# Mutations in a nanobody against a cupin barrel protein

The target is a Cupin 2 conserved barrel domain-containing protein from Actinomycetes, and the sequence used here may be just one domain of it. The binding site is made up mostly of β-strands, with some neighbouring loops. It offers a mixture of hydrophobic side chains, charged side chains and backbone groups available for hydrogen bonding.

Target sequence: MDKKSLTAAARQQLKLAASATSGRSSQTLYGGHTHSLRQTLIALTAGQSLAEHETHGEATLQVLTGTLILICGTNEWKGSPGDLLVIPSARHSVKAIDDAVFLLTVAK

The binder is a nanobody (VHH) of 119 residues, whose binding loops are called CDR1, CDR2 and CDR3.

Starting sequence: QVQLVETGGGLVQPGGSLRLSCAASLFFFFAHDMGWARQVPGKGLEWVSRISYQGNPTYQDSVKGRFTISRDNAKSTVYLQMNSLKPEDTAVYYCAKERVRTARPSYLWGQGTQVTVSS

Backbone model:
């Protein structure tokens, strides 16, 4: 299967996040041990966050639904549907302002 | 750099009232949980009150009904209205901002403002 609907996947991930105790869900859409590219769809219910972490390599965050804040040190960036955020190499975290889904792309 | 500046402390008699303010800058204030903690002389730091980014407050049992936390996102300010003050409320009060981090909660603190309740 070479085709995935991001619209359908995002809807499903929000349902999973809403029913999860953590208010979070994720699904790797592309990648694995043999790939240098990884694409993960992540859903957060309002107020939930991804813990601070560091990526090793280039990374982007594409907002599909909802509004979120990308946080790195003292800098913050607001993301809305259709925005592409280039993730800095420093430590960063994400907080959802309302129910949000984003596609995280990492090239190793 | 994130800044949290507390004001409104002072000396007050038992039964009196004070209103603490915390002016916040250099982050998206509307997006973050905020709170107040206090350091009682000779004791450790303890939570007093928290307010979610959506405005939902919580309180330590000993201050419920006497203290009210609120926020004004347009002014980037969080408030603590302290009524019916008691000598045991004497402490340095610190404004707190959540840090979005690991599963364990972490906060940034201001410099503090002294509240003294004595007759």
């Amino acid at each position: 299967m070479d085709k995935k609907s991001l619209t359908a996947a995002a809807r499903q991930q929000l349902k999973l996040a809403a029913s999860a105790t953590s208010g979070r869900s994720s699904q790797t859409l592309y990648g694995g041990h043999t790939h240098s590219l990884r694409q993960t769809l992540i859903a957060l219910t309002a107020g939930q966050s991804l813990a601070e972490h560091e990526t090793h390599g280039e990374a982007t965050l594409q907002v599909l639904t909802g509004t979120l804040i990308l946080i790195c040190g003292t800098n913050e960036w607001k993301g809305s549907p259709g925005d592409l955020l280039v993730i800095p190499s420093a430590r960063h975290s994400v907080k959802a302002i309302d129910d949000a889904v984003f596609l995280l792309t990492v090239a190793k | 750099q994130v800044q949290l500046v507390e004001t409104g402390g002072g000396l007050v008699q038992p039964g009196g009232s004070l209103r603490l303010s915390c002016a916040a800058s250099l982050f998206f204030f509307f997006a973050h949980d905020m709170g107040w903690a206090r350091q009682v002389p000779g004791k450790g730091l303890e939570w007093v009150s928290r307010i979610s980014y959506q405005g939902n407050p919580t309180y330590q049992d000993s201050v419920k009904g006497r203290f009210t936390i609120s926020r004004d996102n347009a002014k980037s300010t969080v408030y603590l209205q302290m009524n019916s003050l008691k000598p045991e409320d004497t402490a340095v009060y610190y404004c707190a901002k959540e840090r979005v981090r690991t599963a364990r909660p972490s906060y940034l603190w201001g410099q503090g403002t002294q509240v003294t309740v004595s007759s």

Residues are numbered sequentially along each chain, without an antibody numbering scheme. Nothing here is measured: every structure and every outcome is a computed prediction. Each round makes one mutation in the parent, meaning the best design so far, and compares the variant with it.

## Round 1: E98D

Predicted binding by the E98D variant trails far behind that of the parent. Glu98, in the binder's CDR3, forms a salt bridge with target Lys95, and with aspartate in its place the nanobody has no reliable modelled position on the target. Aspartate keeps the negative charge but is one methylene shorter, which suggests that reach matters here as well as charge. Glu98 stays.

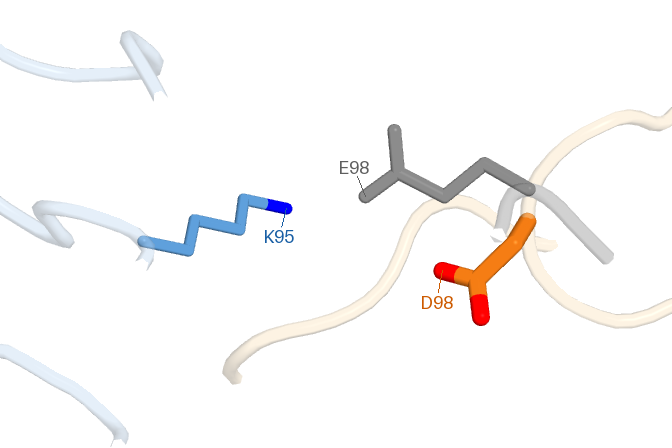
E98D beside target Lys95, with the old side chain in gray, the new one in orange and the target in blue. Here and below, any dashes link polar atoms that lie close in one sampled model; the text follows the consensus of the predictions, so the two can differ.

## Round 2: H32P

When you put H32P into the binder, predicted affinity falls sharply. His32 in CDR1 lies against target Glu76 and hydrogen-bonds to it, whereas the variant yields no trustworthy complex. Proline cannot supply that side-chain hydrogen bond, and its ring restricts the backbone, so it may also distort the loop. The parent is unchanged.

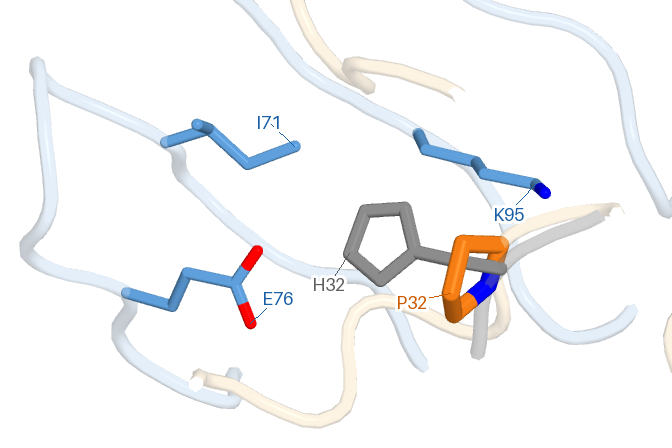
H32P laid onto the parent's pose, near target Ile71, Glu76 and Lys95.

## Round 3: V100M

The V100M variant is expected to associate less readily than the parent. Val100 in CDR3 rests against target Ile71 and Lys95 while its backbone hydrogen-bonds to target Ser93. With methionine, the binding geometry becomes uncertain. Both side chains are hydrophobic, so the likely problem is shape: a long, flexible chain replaces a compact, branched one. Valine is retained.

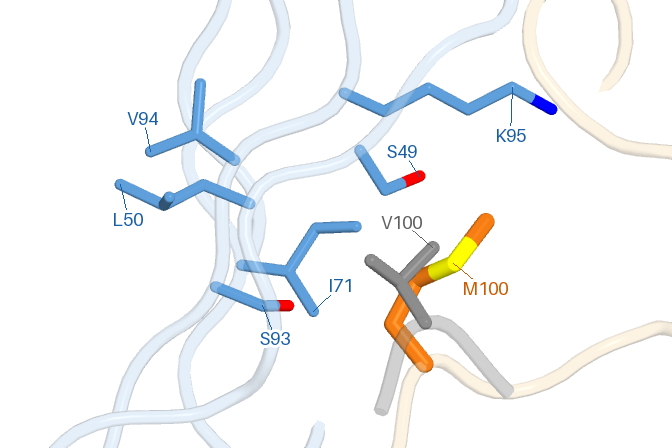
V100M among target residues including Ile71, Ser93 and Lys95.

## Round 4: Y53I

Modelled binding by the Y53I variant falls far short of the parent's. Tyr53 in CDR2 hydrogen-bonds to the backbone of target Gly47 and Ile97, and it presses against those residues and target Lys95. The variant cannot be placed with confidence. Isoleucine has neither the flat ring nor the hydroxyl, and probably cannot reproduce that mix of packing and polar contact. The mutation is dropped.

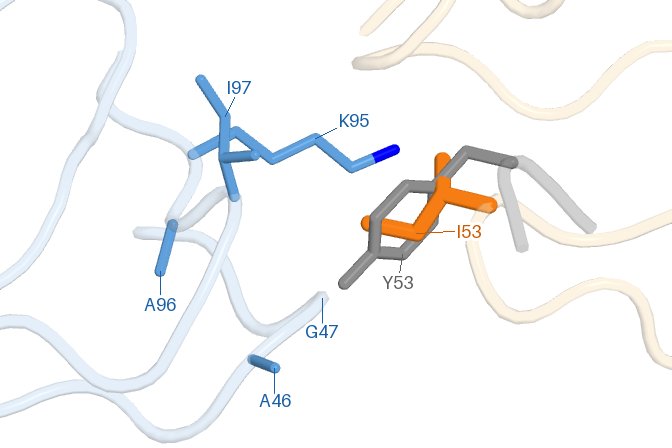
Y53I with target Gly47, Lys95 and Ile97.

## Round 5: Y53T

With Y53T in the binder, computed affinity drops steeply. No dependable complex emerges to show what replaces the tyrosine's contacts. Threonine does have a hydroxyl, but carries it close to its own backbone, presumably too far from target Gly47 and Ile97. Sharing a functional group does not make two residues interchangeable, and Tyr53 stays.

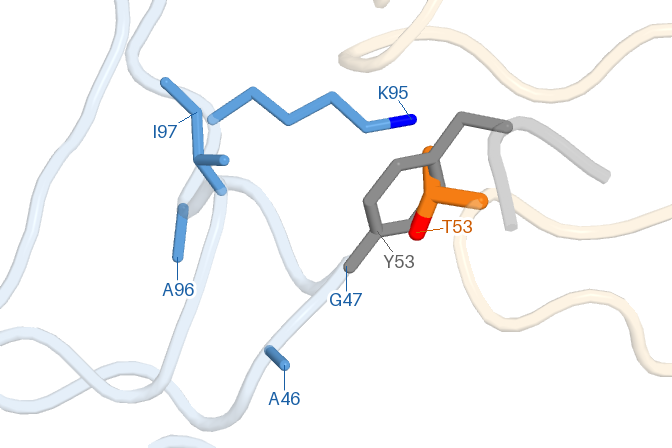
Y53T with target Gly47, Lys95 and Ile97.

## Round 6: Q54R

The Q54R variant is predicted to associate more readily than the parent. Gln54 in CDR2 makes no lasting contact with the target, but arginine hydrogen-bonds to the backbone of target Ile97. Its longer side chain, tipped with hydrogen-bond donors, seems to span a gap that glutamine does not. A positive charge should also suit the neighbouring target Asp98. The variant becomes the parent.

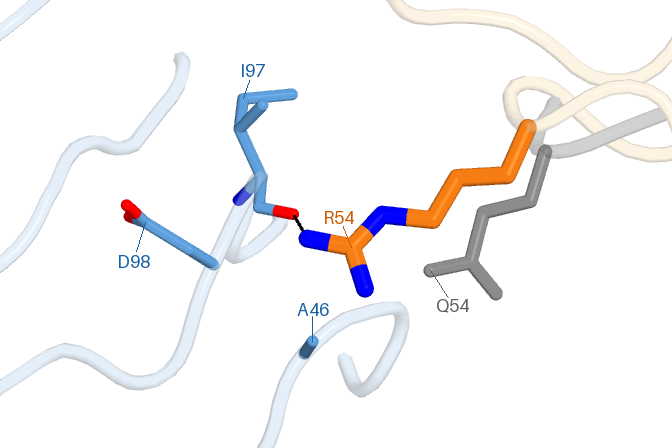
Q54R near target Ala46, Ile97 and Asp98.

## Round 7: F28V

Predicted binding by the F28V variant trails that of the parent. Phe28 in CDR1 lies against target Glu76 and Trp77, and its backbone hydrogen-bonds to that glutamate. Valine keeps the backbone bond but loses the packing. Elsewhere, binder Ala31 gains contact with target Ile97, and binder His32 with target Ile69, yet these gains apparently do not make up for the missing ring. Phe28 is kept.

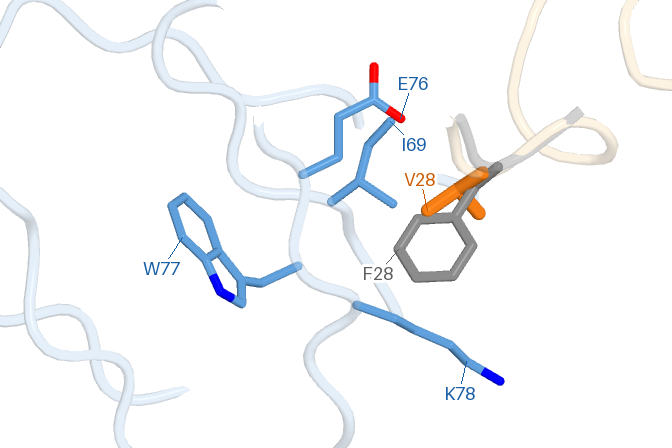
F28V with target Ile69, Glu76, Trp77 and Lys78.

## Round 8: L26I

When you put L26I into the binder, predicted affinity falls a long way. Leu26 in CDR1 only grazes target Thr74, yet its isomer leaves the nanobody without a well-defined placement. The contacts do not explain so large an effect. Isoleucine branches closer to the backbone and might disturb the loop's shape, but that is conjecture. Leucine remains.

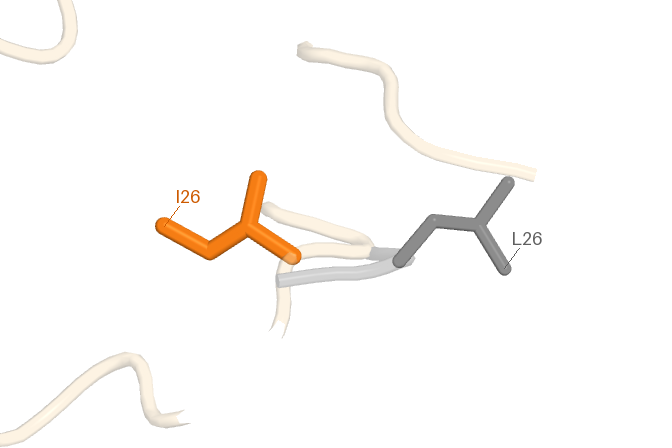
L26I, with no target residue close enough to be drawn.

## Round 9: F30W

The F30W variant is expected to engage the target more readily than the parent does. Phe30 in CDR1 merely brushes target Lys78, whereas tryptophan settles against both that lysine and target Ile97. The larger ring system probably covers nonpolar surface beyond phenylalanine's reach. Lysine can provide such surface, because a hydrocarbon stem lies behind its charged tip. F30W joins Q54R in the parent.

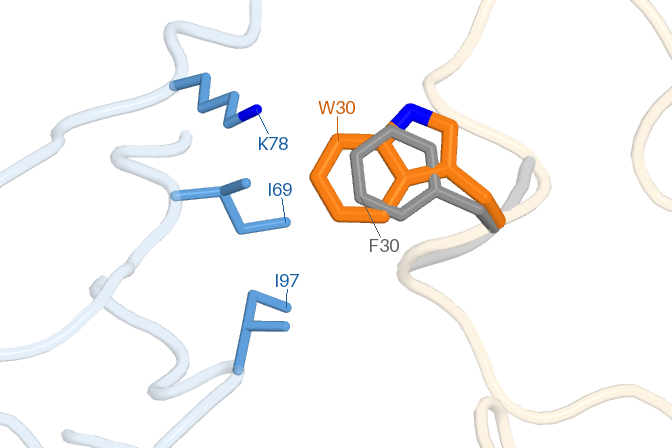
F30W with target Ile69, Lys78 and Ile97.

## Round 10: F28H

Computed binding by the F28H variant lags far behind the parent's. In this parent, Phe28 contacts target Ile69, Glu76, Trp77 and Lys78. Histidine keeps the contacts with Ile69 and Glu76, including the backbone bond, and adds a side-chain hydrogen bond to Glu76, but it loses Trp77 and Lys78. Taken with F28V, this suggests that the patch needs a broad, nonpolar ring more than an extra polar contact. Phenylalanine stays.

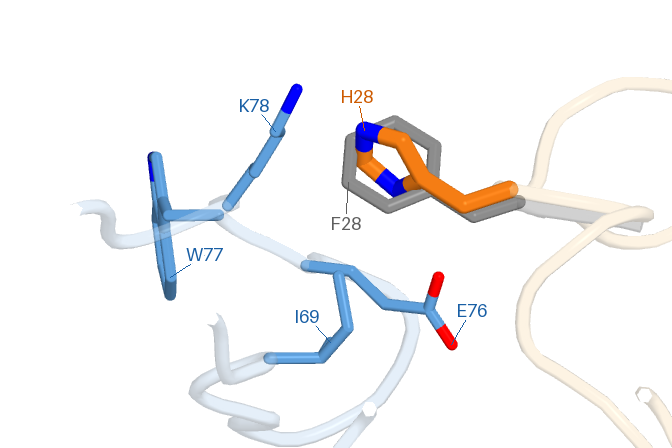
F28H with target Ile69, Glu76, Trp77 and Lys78.

## Round 11: R101G

With R101G in the binder, predicted affinity rises. Arg101 in CDR3 touches target Glu52 and Gly73, forming a salt bridge with the former and a hydrogen bond to the backbone of the latter. It also makes a backbone-to-backbone hydrogen bond with Glu52, which is all that glycine retains.

The contacts alone do not account for the gain. Perhaps holding arginine in place and stripping away its water costs more than its interactions repay. R101G is carried forward with Q54R and F30W.

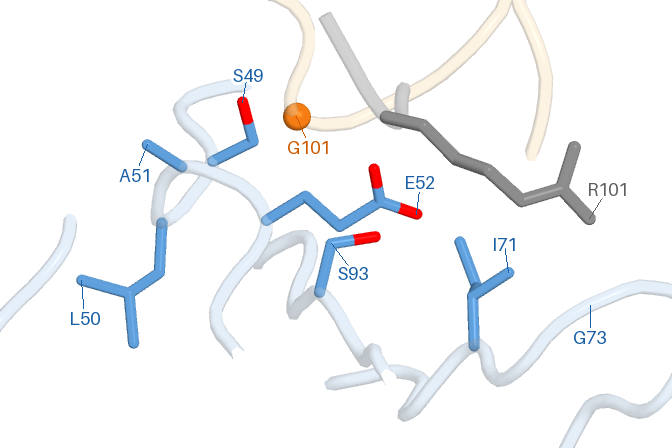
R101G among target residues including Glu52, Gly73 and Ser93.

## Round 12: H32K

The H32K variant is predicted to associate far less readily than the parent. Lysine might look like a natural partner for target Glu76, but the binder's His32 packing and hydrogen bond give way to a complex that cannot be modelled reliably. Since proline also fares badly, the likely requirement is histidine's compact, hydrogen-bonding ring, which a flexible positive chain does not replace. His32 is retained.

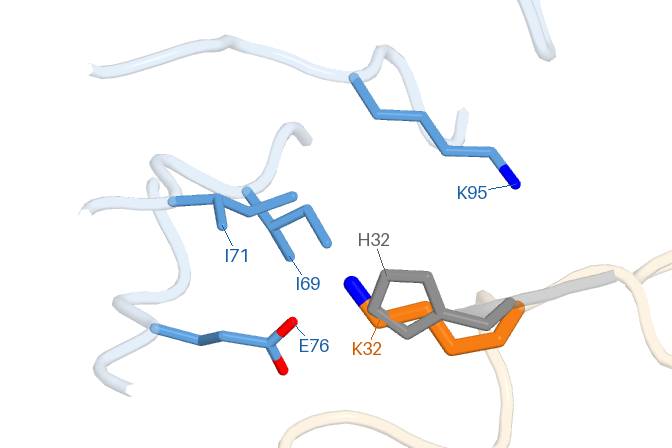
H32K laid onto the parent's pose, near target Ile69, Ile71, Glu76 and Lys95.

## Round 13: L26G

Modelled binding by the L26G variant resembles that of the parent. Glycine, like leucine, makes only glancing contact with target Thr74. Removing the whole side chain has little effect, which implies that leucine contributes little to the interface directly. With no clear gain, the parent keeps Leu26.

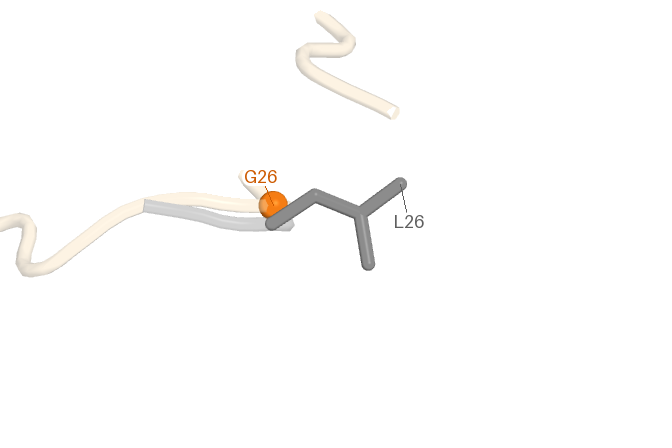
L26G, with no target residue near enough to appear.

## Round 14: A31R

When you put A31R into the binder, expected affinity falls sharply. Ala31 in CDR1 sets its methyl group against target Ile69 while its backbone hydrogen-bonds to target Lys95. The arginine variant has no convincing bound arrangement. A backbone bond requires the chains to approach closely, so there is probably little room for a long, charged side chain. Alanine stays.

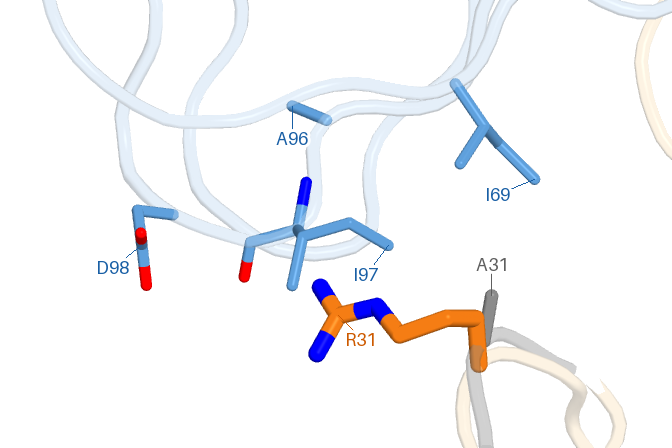
A31R laid onto the parent's pose, near target Ile69, Ala96, Ile97 and Asp98.

## Round 15: L26F

The L26F variant is predicted to associate about as readily as the parent. Despite its size, phenylalanine still only skims target Thr74. Since both glycine and phenylalanine are tolerated, size alone seems unlikely to explain the result for isoleucine, which is tested in an earlier parent. The mutation is not carried forward.

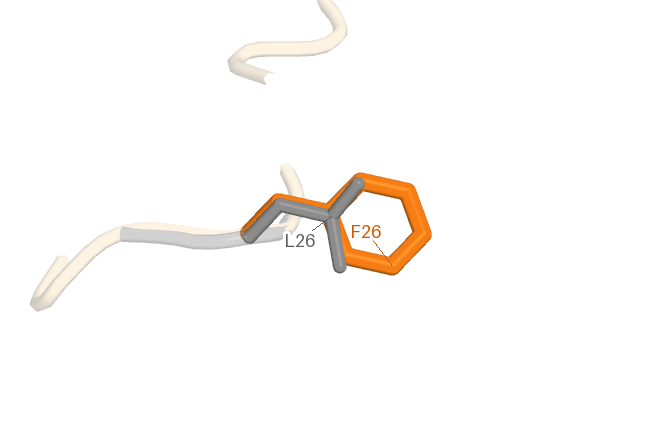
L26F, with no target residue within drawing distance.

## Round 16: Y53I

Predicted binding by the Y53I variant, now made alongside F30W/Q54R/R101G, trails far behind that of the parent. This time there is a complex to inspect. Isoleucine still touches target Ile97, but loses the tyrosine's hydrogen bonds and its packing against target Gly47 and Lys95. The backbone bond from binder Val100 to target Ser93 also disappears, hinting that Tyr53 helps seat the nanobody as a whole. Tyrosine is kept.

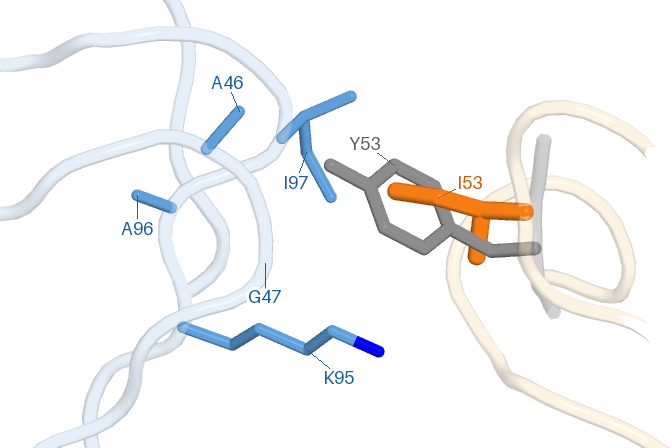
Y53I in the current parent, with target Gly47, Lys95 and Ile97.

## Round 17: G101Q

With G101Q in the binder, computed affinity holds about level. Glutamine preserves the backbone bond with target Glu52 and adds packing against it, while binder Val100 loses its backbone bond to target Ser93. These changes may offset each other. The result also suggests that R101G helps by removing arginine more than by adding glycine's flexibility. The parent keeps Gly101.

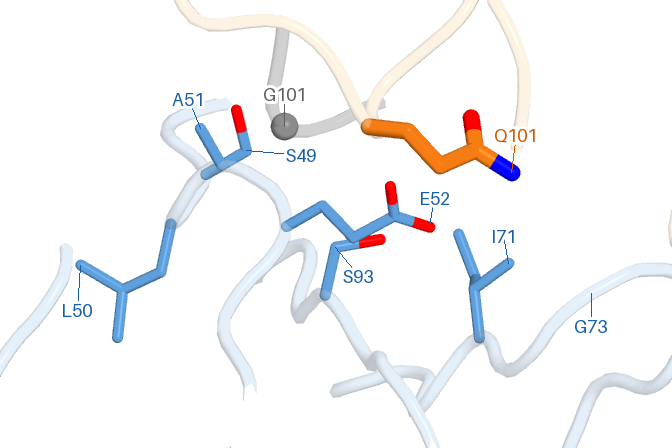
G101Q among target residues including Glu52, Gly73 and Ser93.

## Round 18: V100Q

The V100Q variant is expected to associate much less readily than the parent. Glutamine still lies against target Ile71 and Lys95 and gains a hydrogen bond to target Ser49, but the backbone bond to target Ser93 is lost. As with methionine, a longer side chain may fit poorly, and a polar amide is probably a poor neighbour for Ile71. Val100 stays.

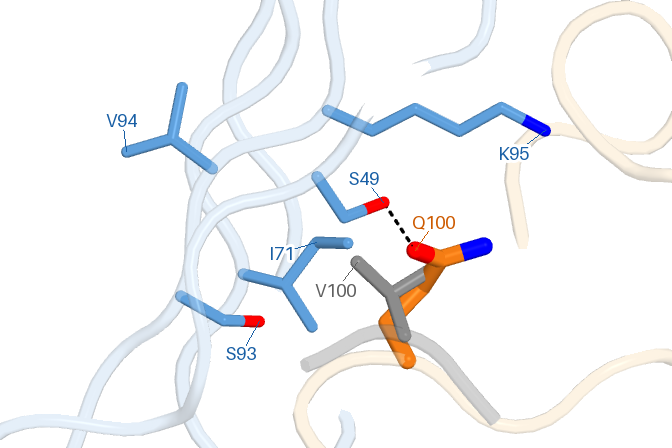
V100Q with target Ser49, Ile71, Ser93 and Lys95.

## The resulting design

The best-ranked design is F30W/Q54R/R101G, which is predicted to bind far better than the starting nanobody and has a confidently modelled interface. In this complex, binder Arg54 also forms a salt bridge with target Asp98.

Final sequence: QVQLVETGGGLVQPGGSLRLSCAASLFFFWAHDMGWARQVPGKGLEWVSRISYRGNPTYQDSVKGRFTISRDNAKSTVYLQMNSLKPEDTAVYYCAKERVGTARPSYLWGQGTQVTVSS

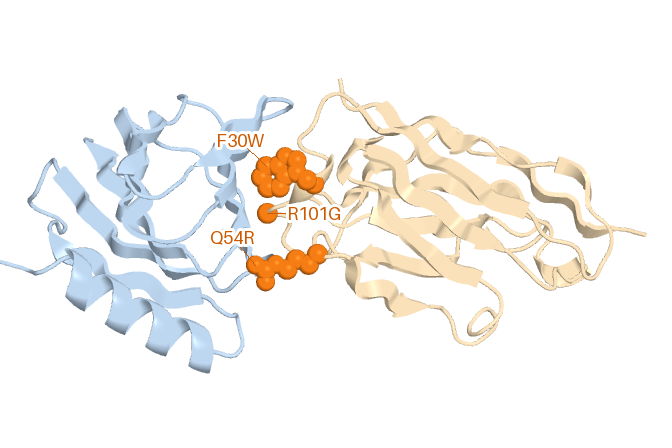
The whole F30W/Q54R/R101G complex, with the target in pale blue, the binder in pale orange and the side chains that differ from the start as orange spheres.

## What this target wants from a binder

In CDR1, the predictions favor large aromatic side chains at positions 28 and 30: phenylalanine over target Ile69 and Glu76 to Lys78, and tryptophan against target Lys78 and Ile97. Beside them, they favor a small alanine at binder position 31 and a histidine at 32 facing target Glu76. In CDR2, they favor Tyr53 and Arg54, both long enough to hydrogen-bond to the target backbone at Ile97.

Target Lys95 is contacted by all three loops and forms salt bridges with binder Asp33 and Glu98. Asp33 is untested, but Glu98 appears to need its full length. Further along CDR3, the predictions favor a compact, hydrophobic valine at position 100, and glycine or glutamine over arginine at 101, where the backbone pairs with target Glu52.

The predictions argue against shrinking the binder's rings at 28 or 53, lengthening the side chains at 31 or 100, and putting proline or lysine at 32. Binder position 26 accepts leucine, glycine or phenylalanine, but isoleucine is best avoided. Across the site, they do not favor gaining a side-chain hydrogen bond at the cost of existing packing or a backbone bond.